# Minibinder substitutions against a Clostridiales CPCC domain protein

The target was a cysteine-rich CPCC domain-containing protein from a Clostridiales bacterium, possibly a single domain of it.

Target sequence: MNIGIECPVCGRDKFEDFSDLDSCSVCGWKINVVQYDDHDYSNGNNALSVNECKLEWSLLNNEKTKDTAQKLKSEFTEAMHGLRREFREKGRIKSGMTCDEIRQREIKEREGYVERLEELNKA

Starting 63-residue minibinder: SRYEFYKQAIRHYIQSEDFSEEIKEKLREILERIDSFEPSSEEMKEIKKLLNSLQDFLRLVHQ

Structure prediction before any mutation:
């Protein structure tokens, strides 16, 4: 029985297979077999792991936390776009690979963002 | 099994017109290895990095 691949973050959309190049129409999670299999795998096509995306999603959908979560997400997204822009200007995006320096900065941005989400969740 | 989703994805990539035969041959070797015996955790880390890179490449090519 193969009725598609349910989005592991929100459960509200399905992909046909792992060659699908779309994002979840509800939560934006990009299909990726590695992250689908390993829910703690960070720094893939989705910077956040599936479990981290679930945390983010829950905070964005909670009336007490949604405004703060959106602000944190906007700051994180802007920082990541800046790093991706820097990588593209250095010409490495054509290989589909990030240079080690920019990748380490992306990892640090993700770690800080997740820490702030975890702090918000405790409150 | 645990690796069925990986094998499904690898089979799809092997059929893709976007990858070179060199990449496809590497993928066939990985598929045979997964079918024959369980990869070590170190081998799995390298397989995950490769698959993630290929998925990212496909997304960029089709934008």
């Amino acid at each position: 029985m193969n009725i598609g691949i349910e989005c592991p973050v929100c459960g509200r959309d399905k992909f046909e297979d792992f060659s699908d190049l779309d994002s979840c129409s509800v939560c934006g999670w990009k299909i990726n077999v590695v992250q689908y299999d390993d829910h703690d795998y960070s720094n893939g096509n989705n910077a956040l792991s599936v479990n981290e995306c679930k945390l983010e999603w829950s905070l964005l959908n909670n009336e007490k936390t949604k405004d703060t979560a959106q602000k944190l997400k906007s700051e994180f997204t802007e920082a990541m776009h800046g790093l991706r822009r820097e990588f593209r200007e250095k010409g490495r995006i054509k290989s589909g690979m990030t240079c080690d320096e920019i990748r380490q900065r992306e990892i640090k941005e993700r770690e800080g963002y997740v820490e702030r989400l975890e702090e918000l969740n405790k409150a | 099994s645990r690796y069925e989703f990986y094998k499904q994805a690898i089979r799809h990539y092997i059929q893709s017109e976007d990858f070179s035969e060199e990449i496809k041959e590497k993928l066939r070797e990985i598929l045979e290895r997964i079918d024959s015996f369980e990869p070590s955790s170190e081998e799995m880390k390298e397989i995950k990095k490769l698959l993630n890179s290929l998925q990212d490449f496909l997304r960029l090519v089709h934008q």

The target's site combined a helical patch (V33, V34, Y36, D37) with loops carrying F18, S19, L21, K30, N32, Y41 and N43 to N45. The binder met it mainly through helices 1 and 3. All structures and effects on binding described here were computed, not measured. Each trial altered the current lead, meaning the best-ranked binder up to that point.

1. F5I with R59D ranked higher than the starting design and became the current lead. On helix 3, R59 had rested against target K30, a like charge, whereas D59 formed a salt bridge with it and touched N45. On helix 1, I5 kept the contact with target F18 and exchanged Y36 for V33. Charge pairing may have helped, but neither substitution was tested alone.

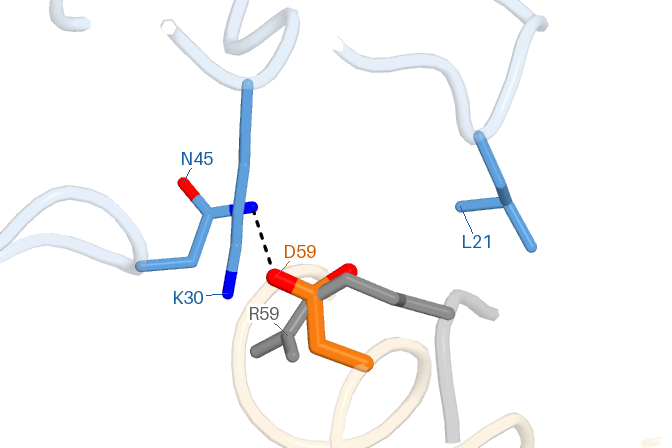
R59D, with the old side chain in gray, the new one in orange, and target L21, K30 and N45 in blue. Throughout, dashed lines are the polar contacts of just the one model drawn; the text follows the consensus of the predictions, so the two can differ.

2. L58F with L60E was disfavored by the calculation. Both sat on helix 3, where the larger F58 simply met target L21, as leucine had. L60 had packed against target F87, while E60 only grazed R88, so trading a nonpolar contact for a largely unpaired charge was a possible cost.

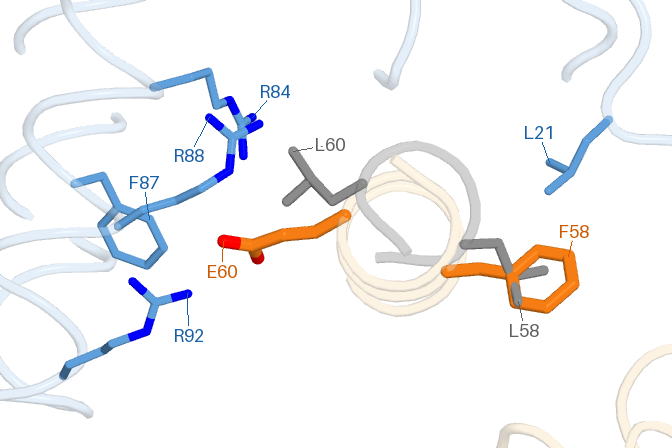
L60E and L58F with target L21, F87 and R88.

3. H12A with D56I was computed to be favorable, and both were carried forward. On helix 1, alanine gave up a hydrogen bond to the target's S19 backbone, while nearby binder Q8 and A9 gained packing against F18. On helix 3, I56 abandoned a salt bridge with target R84 to lie against G44 and N45. Better packing on these loops may have outweighed the lost polar bonds.

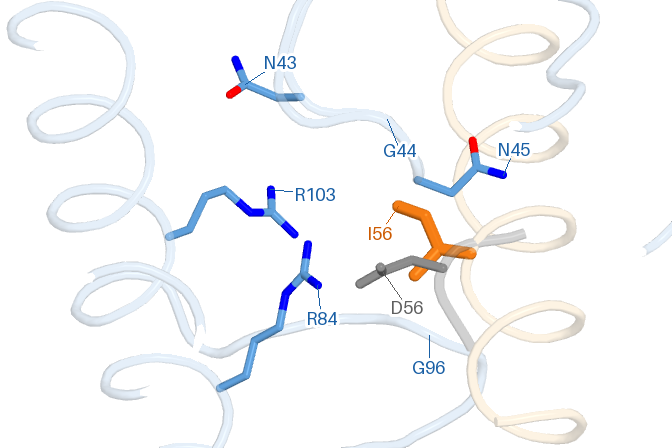
D56I with target G44, N45 and R84.

4. N52H with L60I ranked far lower. On helix 3, N52 had hydrogen-bonded to target N32 and the N43 backbone; the bulkier histidine kept the backbone bond and touched G44, but lost N32. Binder position 60 made only marginal contact before and after, making N52H the likelier cause.

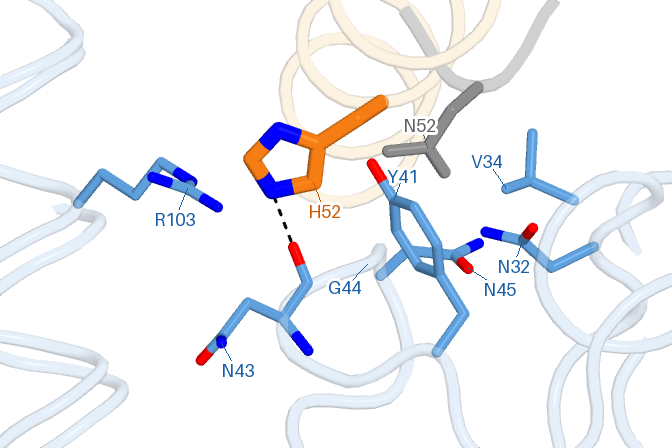
N52H with target N32, N43 and G44.

5. The calculation disfavored A9V with N52P. V9, on helix 1, touched target F18 and V33 just as alanine had. P52 lay against target V34 and Y41 but could not reproduce the amide's hydrogen bonds, and proline may also have strained helix 3.

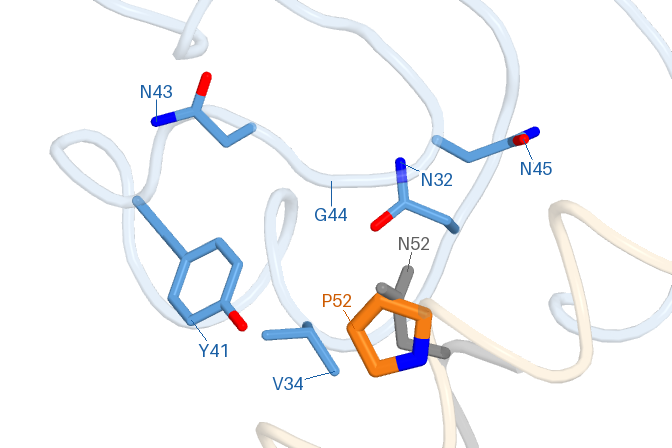
N52P with target N32, V34, Y41 and N43.

6. K48R with N52I was computed to be unfavorable. On helix 3, R48 kept the contact with target V34 and added a salt bridge to D37. I52 replaced hydrogen bonding with packing against target V34, Y41 and G44, again suggesting that nonpolar contact was a poor substitute there.

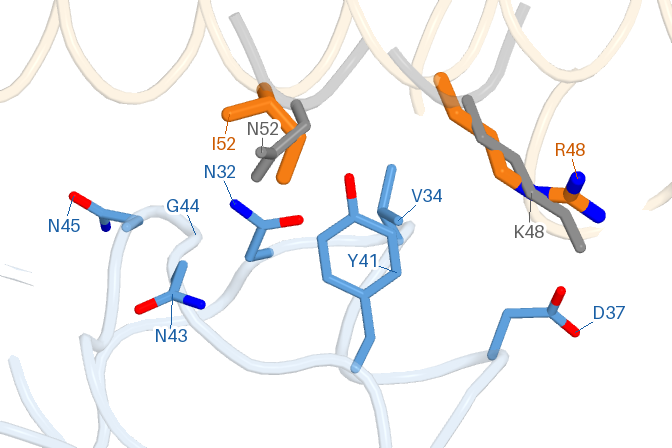
N52I and K48R with target N32, V34, D37 and Y41.

7. Y6R with K48L ranked far below the current lead. Y6, on helix 1, had covered target V33, V34 and D37 and hydrogen-bonded to D37, while binder K48 had leaned on V34. The variant could not be placed reliably on the target, leaving no new contacts to explain the drop.

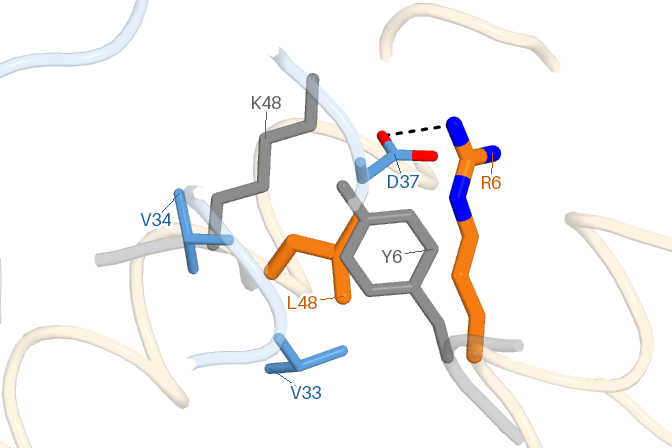
Y6R and K48L with target V33, V34 and D37.

8. Y6L with L58F ranked lower. Leucine still reached target V33 and D37, but lost V34 and, lacking a hydroxyl, the hydrogen bond. Neighboring binder I5 also lost contact with V33 and D37. Fuller packing of F58 against target L21 apparently did not compensate.

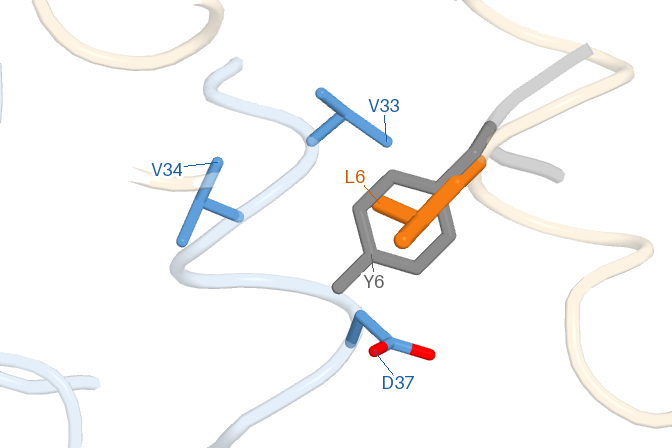
Y6L with target V33, V34 and D37.

9. Y13F with S16R was favored by the calculation and became the current lead. F13, on helix 1, kept tyrosine's contact with target S19. In the following loop, serine had made no lasting contact, whereas the longer R16 reached target S19 and L21. Binder Q55 also gained hydrogen bonds to the backbone of target F18, I31 and V33, so the benefit may have been partly indirect.

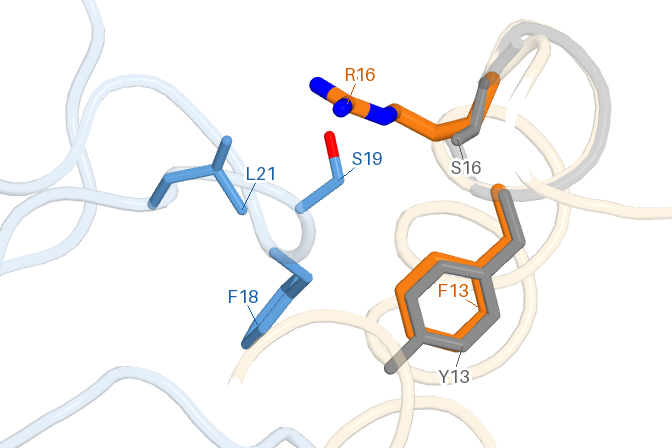
Y13F and S16R with target F18, S19 and L21.

10. I5V with F13P was computed to be strongly unfavorable. The shorter V5 retained target F18 and Y36 but no longer reached V33 or D37. P13 still touched target S19, though proline may have distorted helix 1. Binder Q55 also lost its bonds to the F18 and I31 backbone.

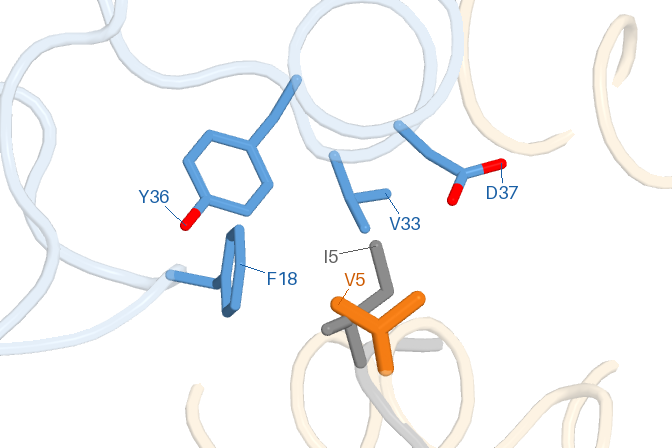
I5V with target F18, V33, Y36 and D37.

11. I5M with N52Q ranked lower. Methionine preserved isoleucine's partners. Q52 still hydrogen-bonded to target N32 but lost the N43 backbone, and binder Q55 lost its bonds to target F18 and I31. The longer amide may have fitted this loop less well.

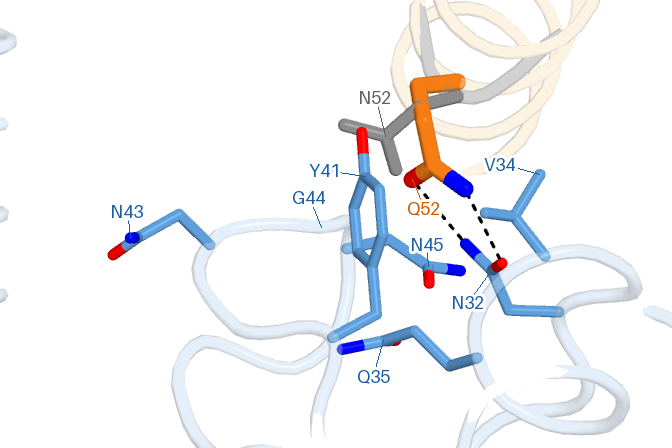
N52Q with target N32, V34, Y41 and N43.

12. The calculation disfavored R2N with K48V. On helix 1, R2 had formed a salt bridge with target D37, which the short, neutral asparagine scarcely reached. V48 kept target V34 and added Y41. The lost charge pair was a plausible cause, although binder Q55 again lost backbone bonds.

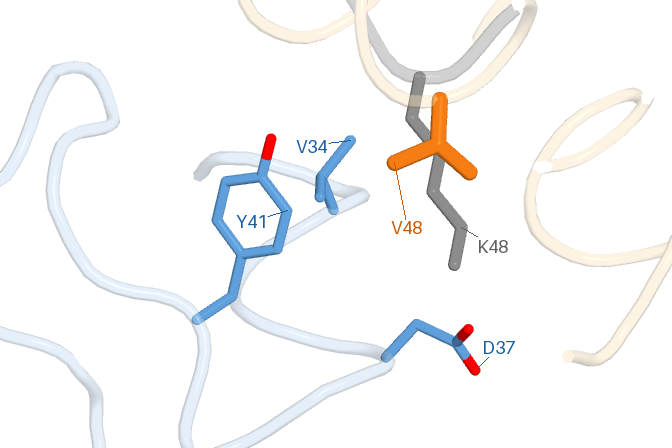
K48V with target V34, D37 and Y41.

13. R16F with K48R ranked about level with the current lead, which was retained. F16 lay against target S19 and L21 as arginine had, suggesting that reach mattered more than charge there. R48 added a salt bridge to target D37 without evident gain. Its apparent tolerance pointed to N52I as the liability in trial 6.

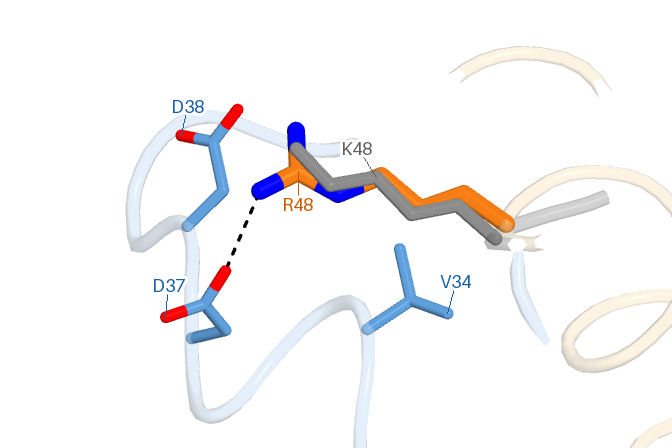
K48R with target V34, D37 and D38.

14. Y6H with Q55S left the ranking essentially unchanged and was not kept. H6 retained only packing against target D37. S55 still touched target N32 but lost the backbone bonds to F18, I31 and V33. The contacts did not explain why such losses were tolerated.

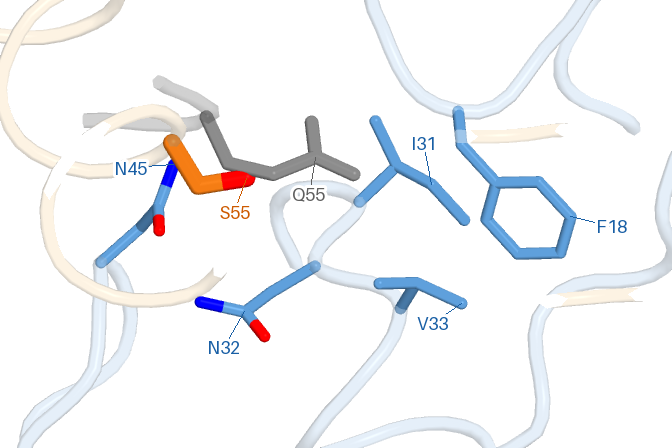
Q55S with target F18, I31, N32 and V33.

15. I5P with D59R was computed to be roughly neutral, and the current lead stood. P5 kept target F18 and Y36 but lost V33 and D37. R59 gave up the salt bridge to target K30, yet packed against L21 and hydrogen-bonded to its backbone, possibly offsetting the losses.

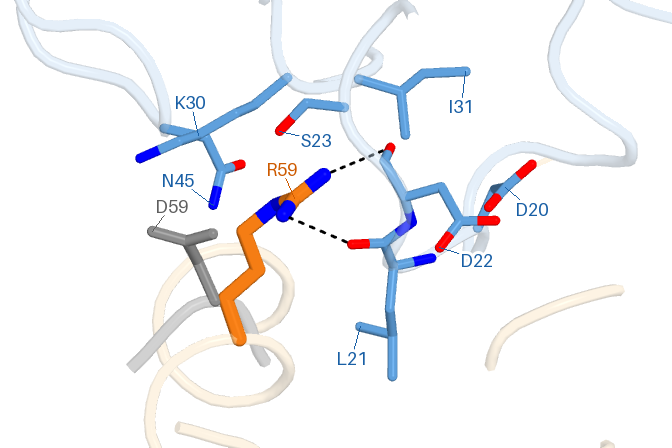
D59R with target L21, K30 and N45.

16. R16M with N52H ranked lower. Methionine maintained the contacts with target S19 and L21. H52 lay against target Y41 and G44 without the hydrogen bonds to N32 and N43, the more probable source of the decline.

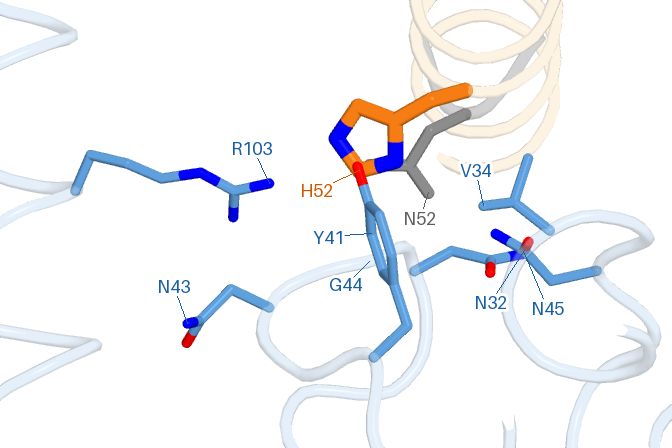
N52H with target N32, Y41, N43 and G44.

The best design overall came from trial 9 and carried F5I, H12A, Y13F, S16R, D56I and R59D. It ranked far higher than the start, with a confidently predicted interface.

Final sequence: SRYEIYKQAIRAFIQREDFSEEIKEKLREILERIDSFEPSSEEMKEIKKLLNSLQIFLDLVHQ

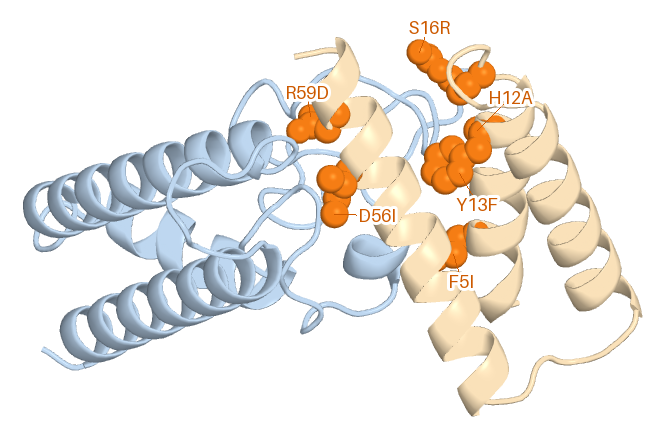
The final complex, with the target in pale blue, the binder in pale orange, and side chains that differ from the start as orange spheres.

Because substitutions came in pairs, preferences at single positions remained inferences. On binder helix 1, the predictions favored a largely nonpolar face of I5, Y6 and A9 over target F18, V33 and V34, with binder R2 and Y6 supplying polar partners for D37. They also favored a small residue at 12, phenylalanine at 13 and a large side chain at 16 reaching target S19 and L21.

On helix 3, the clearest preference was asparagine at 52, bridging target N32 and the N43 backbone; every variant replacing it ranked lower. Nonpolar I56 suited target G44 and N45, and D59 complemented K30, although variants with arginine at 59 or serine at 55 held level. The predictions argued against replacing N52, placing proline at 13, putting arginine or leucine at 6, removing the positive charges at 2 and 48, or enlarging L58 to phenylalanine.